The target was a bacterial UspA domain-containing protein.

Target sequence: MKQDILVPFDGSANATEALRVAIDMAKAFNEKIVLLNVQPSYETPHTKRFFSQSQIDDYRNQMADEAIQPGDDILKQSGVGFMTKIRVGDPREQICKEARADNAEGAACKDLGMRLIVMGSRGLNAVLGSVLGSVSMGVLHNAPCPVVIVPYSC

Starting minibinder: NEEIEEEIEEIEEELEEAREHRKLFKRHIRMLFAKLKKYAKKLDKDDDAEKKYNTTFKQLKLAFKLYFAMTELIEELEEELEEAKKKEKKKKQ

Folding the sequences together gives this model.
Amino acid sequence: MKQDILVPFDGSANATEALRVAIDMAKAFNEKIVLLNVQPSYETPHTKRFFSQSQIDDYRNQMADEAIQPGDDILKQSGVGFMTKIRVGDPREQICKEARADNAEGAACKDLGMRLIVMGSRGLNAVLGSVLGSVSMGVLHNAPCPVVIVPYSC
Amino acid sequence: NEEIEEEIEEIEEELEEAREHRKLFKRHIRMLFAKLKKYAKKLDKDDDAEKKYNTTFKQLKLAFKLYFAMTELIEELEEELEEAKKKEKKKKQ
């Protein structure tokens, strides 16, 4: 049985509004939230030439913590069970990957993946005049479960 | 001709990615600088403020280094793109 709600979170105002909607839904379903931040690798041939792997890893982790902290703060006050998670890579791919069931060899059907993705229509790099950002469009195309898009409010 | 066209497309993709990363690091710099100013105002009022200030300052220094590394990469890629386009023009003549 698919269970729990995935909330991609980049620290933007739109992502915060999506999280608040997801909290209401998690309470109604008596389910938990997975708060997910996706960071780029920051690894290029150029950055590897000037920075150690540990410097890049530390920076990535620090930026992930900065992005996710406002959502973590909201969830701590919400009464909803939750976990926070960081993935590295393309957010379109990593969000869908997190929503899919991890099915090792076995008979149990308990971990069939996420019930729902709740996300904003835009992120930090919103394009003027666009209704949906590239991340939300990509997730809608490939999602393994229903997706709730929370529109950008003025 | 196709080999040169593929080289140009690859350089353009790397250039776009580098420019997007540079924009991201610039946004990080602005955010970290704002936080640094906030914690500086609290140094004599909040025991945690000094730790947060020092951490933020370390992050800010690295963000500047990453920003300038991307600037250098962008310059290198722009030169490579110019050279690849010269090769394409010569082969069409």

All structures and all effects of the swaps were computed, with nothing measured by experiment.

The first design carried Q59M, and predicted binding improved greatly. Gln59, on the binder's second helix, had rested against the target's Gln62 alone. Methionine kept that contact and also reached the target's Asp58 and Tyr59, while the binder's Lys58 picked up a salt bridge to that aspartate. A flexible, nonpolar side chain probably suited this face of the target helix better than an amide. This became the working design.

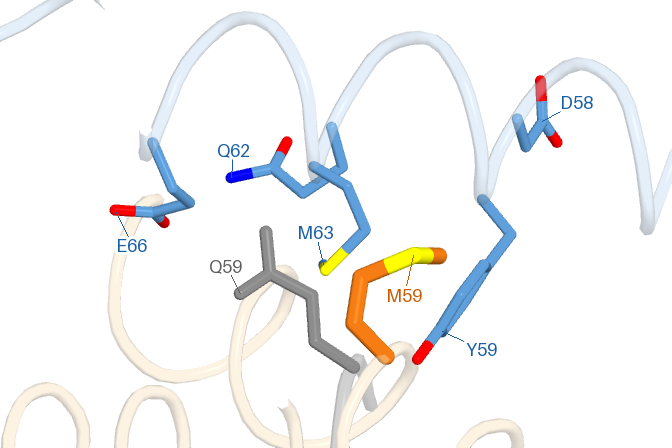
Q59M beside the target's Asp58, Tyr59, Gln62, Met63 and Glu66, with the old side chain in gray, the new one in orange and target residues in blue. Dashes in these pictures mark polar contacts in a single prediction; the text counts only contacts that most of the models share.

The binder was next altered by R27E/A63S, which left its predicted grip much as it was. Arg27, on the first helix, had packed against the target's Leu124 and hydrogen-bonded to Asn125, whereas glutamate simply lay against Asn125. The binder's Ser63 touched the target's Tyr59 just as alanine had. Both sites seemed tolerant of these changes, but neither swap was kept.

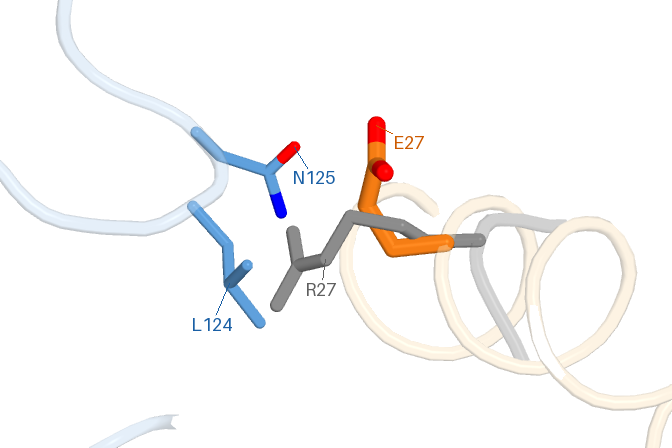
R27E with the target's Leu124 and Asn125.

The H28F/K65N variant was predicted to perform far worse than the working design. It gave no reliable bound structure, so there were no new contacts to read. The binder's His28 had sat among the target's Tyr42, Tyr59 and Met63, hydrogen-bonding to Tyr59 in a way phenylalanine cannot, and its Lys65 had leaned on the target's Phe51. This design alone could not apportion the blame.

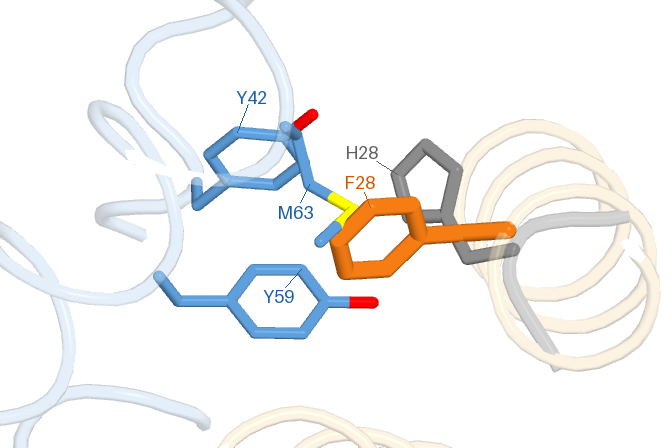
H28F laid onto the earlier design's pose, with the target's Tyr42, Tyr59 and Met63.

With L32E in the binder, predicted binding worsened sharply. Leu32 had packed against the target's Met63. Glutamate gave up that hydrophobic contact and placed a negative charge near the target's Glu66. The binder's Met31 and Lys35 also stopped packing against Glu66, and its Met59 lost the target's Asp58, as though repulsion had pried this end of the interface apart.

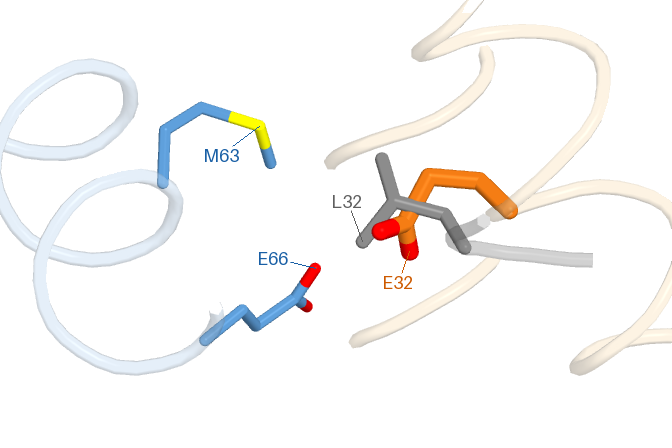
L32E with the target's Met63 and Glu66.

Introducing L32M/L62A loosened the modelled grip. Methionine at binder position 32 still met the target's Met63. Ala62, on the second helix, touched the target's Phe51 and Tyr59 but no longer reached Gln55 as leucine had, and the binder's Lys58 and Met59 both let go of the target's Asp58. The smaller side chain at 62 was the likelier cause, though the swaps were not separated.

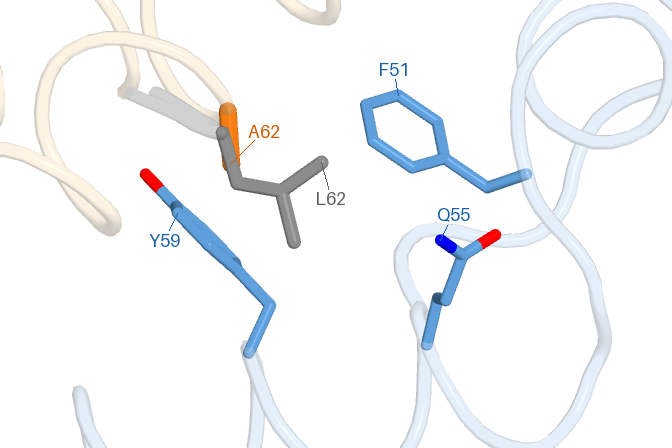
L62A with the target's Phe51, Gln55 and Tyr59.

Against the target, L66K/L73I was computed to fare far worse than the working design, and the model could not place it convincingly. The binder's Leu66 had packed against the target's Phe51 and Tyr59, and its Leu73 against His46. Burying a lysine's charge between those aromatic rings would plausibly be costly, although the branched isoleucine may have contributed.

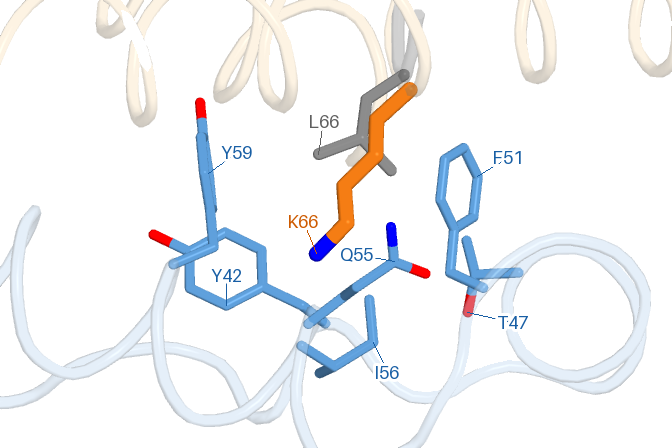
L66K laid onto the earlier design's pose, with the target's Tyr42, Thr47, Phe51, Gln55, Ile56 and Tyr59.

For H21Y, the predicted verdict was improved binding. His21, on the binder's first helix, had only grazed the target's Thr44. Tyrosine lay across Pro40, Tyr42 and Thr44 and hydrogen-bonded to the backbone of Tyr42. Its greater reach and polar tip appeared well matched to a stretch of target offering both packing surface and free backbone. The swap joined Q59M in the working design.

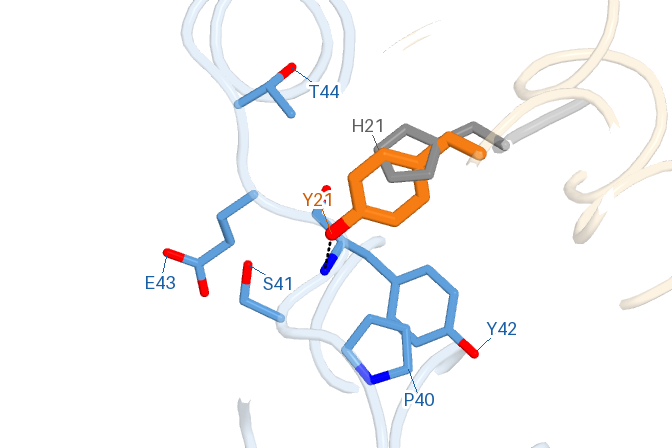
H21Y with the target's Pro40, Ser41, Tyr42, Glu43 and Thr44.

The swap L62M left the expected grip about the same. Methionine covered the target's Phe51, Gln55 and Tyr59 just as leucine had, suggesting that either nonpolar chain could fill the space. The binder's Met31 contact with the target's Glu66 and its Lys58 salt bridge to Asp58 dropped out at no evident cost. Leucine was retained.

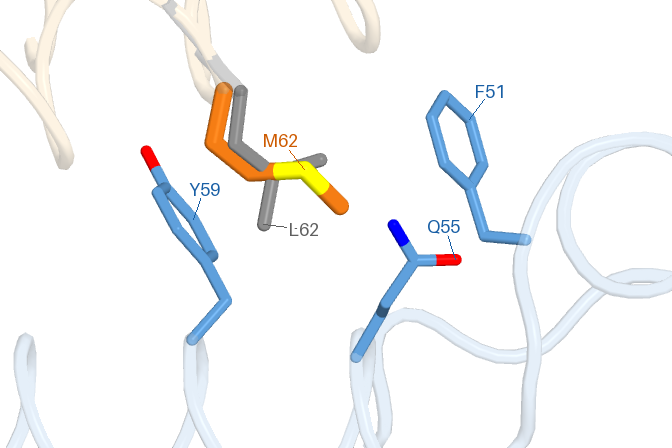
L62M with the target's Phe51, Gln55 and Tyr59.

The R27N/L62N variant did worse than the working design in the prediction. The binder's Arg27 had by now been only brushing the target's Leu124 and Asn125, and asparagine made no lasting contact. Asn62 kept the target's Tyr59 but lost Phe51 and Gln55. Contacts shifted farther along the second helix, including a new salt bridge from the binder's Glu76 to the target's Arg49, but these apparently could not offset a short, polar residue at a hydrophobic site. Neither swap was assessed alone.

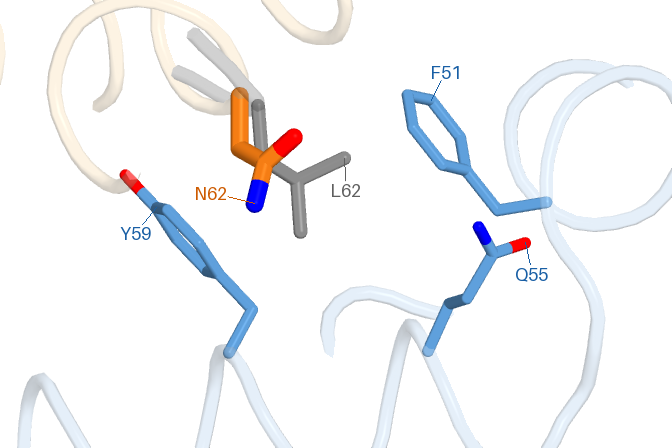
L62N with the target's Phe51, Gln55 and Tyr59.

With F25L/L62I, predicted binding fell steeply, and no dependable bound arrangement emerged. The binder's Phe25 had packed against the target's Tyr42 and Tyr59, and its Leu62 against Phe51, Gln55 and Tyr59. Both replacements were still hydrophobic, so shape probably mattered, whether through the missing ring at 25, the branching near the backbone at 62, or both.

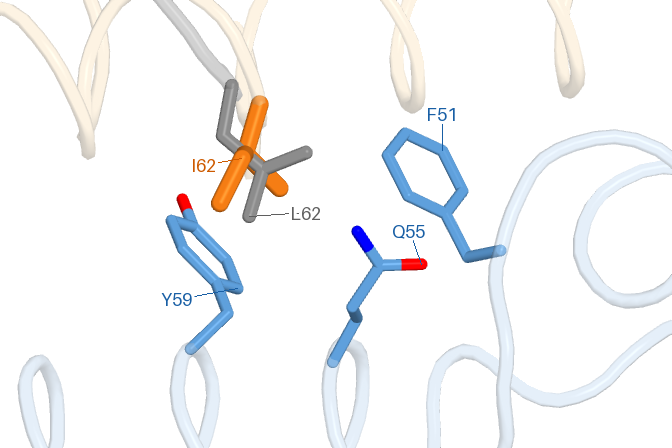
L62I with the target's Phe51, Gln55 and Tyr59.

Altering the binder by K65R/L73E tightened its predicted grip. Arg65 leaned on the target's Phe51 as lysine had. Glu73 kept leucine's packing against the target's His46 and added hydrogen bonds to Thr44 and the backbone of His46, where a carboxylate could plausibly cap the start of the target's short helix. The binder's Leu66, Met70 and Glu76 gained contacts with the target's Thr47, Thr44 and His46, respectively, while its Lys58 salt bridge and the backbone hydrogen bond from its Ala69 to His46 were lost. Both swaps entered the working design.

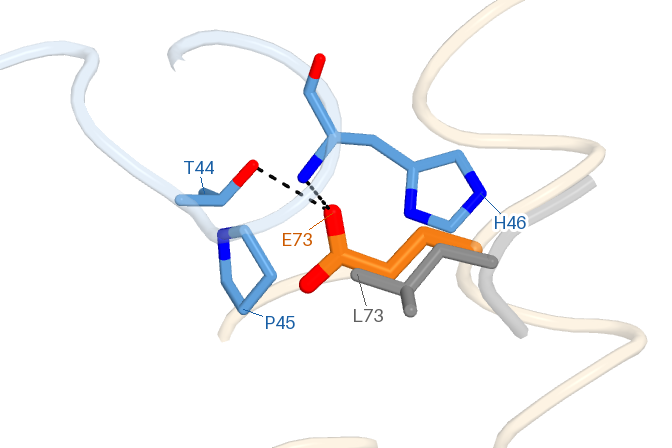
L73E with the target's Thr44, Pro45 and His46.

On its own, H28F was predicted to perform far worse than the working design, again without a trustworthy bound structure. This swap was therefore sufficient for such a collapse. The lost hydrogen bond to the target's Tyr59, or a larger ring crowding Tyr42 and Met63, could explain it.

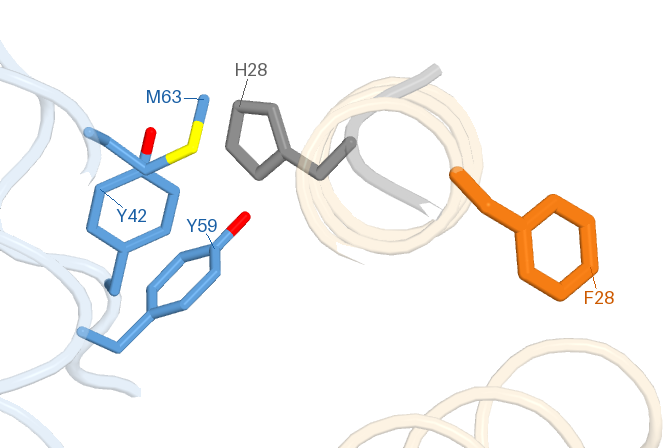
H28F with the target's Tyr42, Tyr59 and Met63.

With R65D in the binder, predicted binding held steady. Aspartate still touched the target's Phe51 despite its shorter chain and opposite charge, so this contact seemed to ask little of the side chain. Arginine stayed.

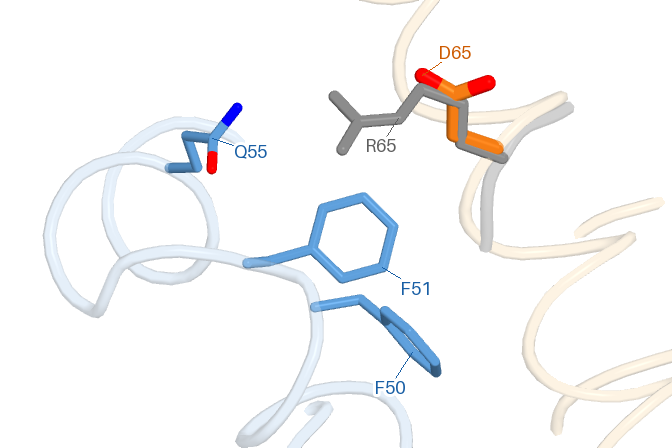
R65D with the target's Phe50, Phe51 and Gln55.

The pair Y21Q/E73Y greatly loosened the computed grip. The binder's Gln21 only skimmed the target's Tyr42 and Thr44, without tyrosine's packing or backbone hydrogen bond. Its Tyr73 lay against the target's His46 but made neither of glutamate's hydrogen bonds, and its Met70 and Glu76 lost their packing on the target's Thr44 and His46. Both sites had weakened, and their shares of the loss were unclear.

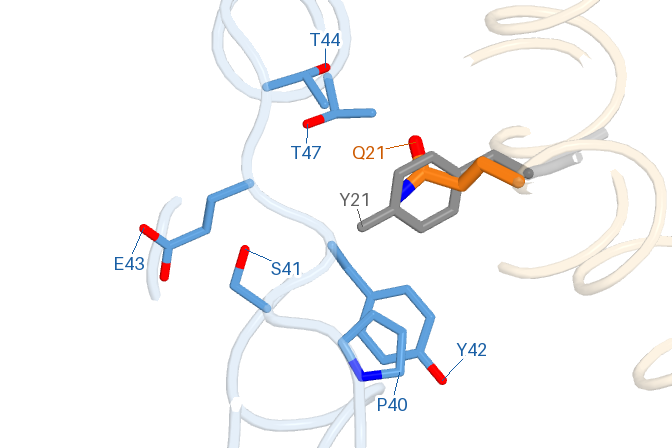
Y21Q with the target's Pro40, Ser41, Tyr42, Glu43, Thr44 and Thr47.

The T55I variant was predicted to be on par with the working design. On the binder's second helix, isoleucine packed against the target's Gln62, which threonine had hardly reached. Extra contact at the rim evidently added little, and the swap was not kept.

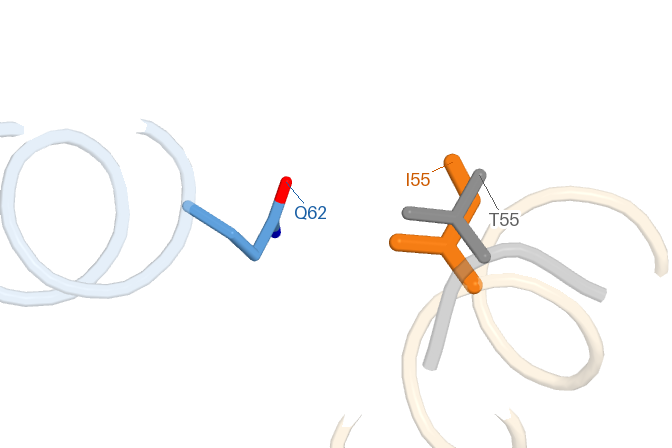
T55I with the target's Gln62.

For H28N, predicted binding worsened greatly. Asparagine preserved the hydrogen bond to the target's Tyr59 and the contact with Met63 but lost the packing against both Tyr42 and Tyr59. A new hydrogen bond from the binder's Tyr21 to the target's Ser41 did not compensate. Taken with the phenylalanine result, this suggested that the site needed both histidine's compact ring and its hydrogen bonding.

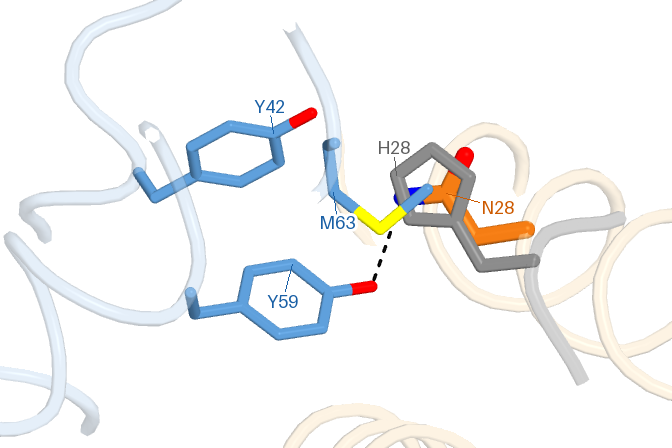
H28N with the target's Tyr42, Tyr59 and Met63.

Reverting the binder by R65K kept its predicted grip about the same, with lysine resting on the target's Phe51 as arginine had. That pointed to L73E as the source of the gain from K65R/L73E. The working design was left unchanged.

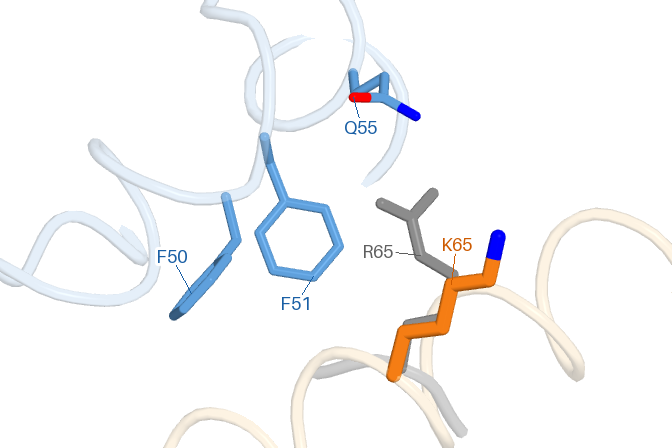
R65K with the target's Phe50, Phe51 and Gln55.

The best design overall carried H21Y/Q59M/K65R/L73E. It had a confidently modelled interface and was predicted to bind far better than the start.

Final sequence: NEEIEEEIEEIEEELEEAREYRKLFKRHIRMLFAKLKKYAKKLDKDDDAEKKYNTTFKMLKLAFRLYFAMTEEIEELEEELEEAKKKEKKKKQ

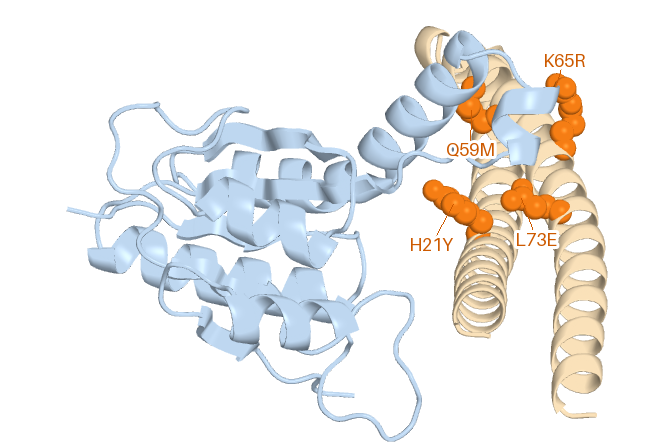
The whole final complex, with the target in pale blue, the binder in pale orange and the side chains that differ from the start as orange spheres.

The predictions favored a binder that enclosed the target's Tyr42, Phe51, Tyr59 and Met63 in closely fitted side chains. On the binder, that meant histidine at 28, methionine at 59, a nonpolar residue at 32 and leucine or methionine at 62, with Phe25 and Leu66 probably best left alone. They also favored hydrogen bonds to the target's backbone around residues 42 to 46, supplied by tyrosine at binder position 21 and glutamate at 73. Binder positions 27, 55, 63 and 65 appeared more permissive. The predictions argued against negative charge at 32 near the target's Glu66 and against phenylalanine or asparagine at 28. Less certainly, since these came in pairs, they also disfavored lysine at 66 and small, polar or beta-branched side chains at 62.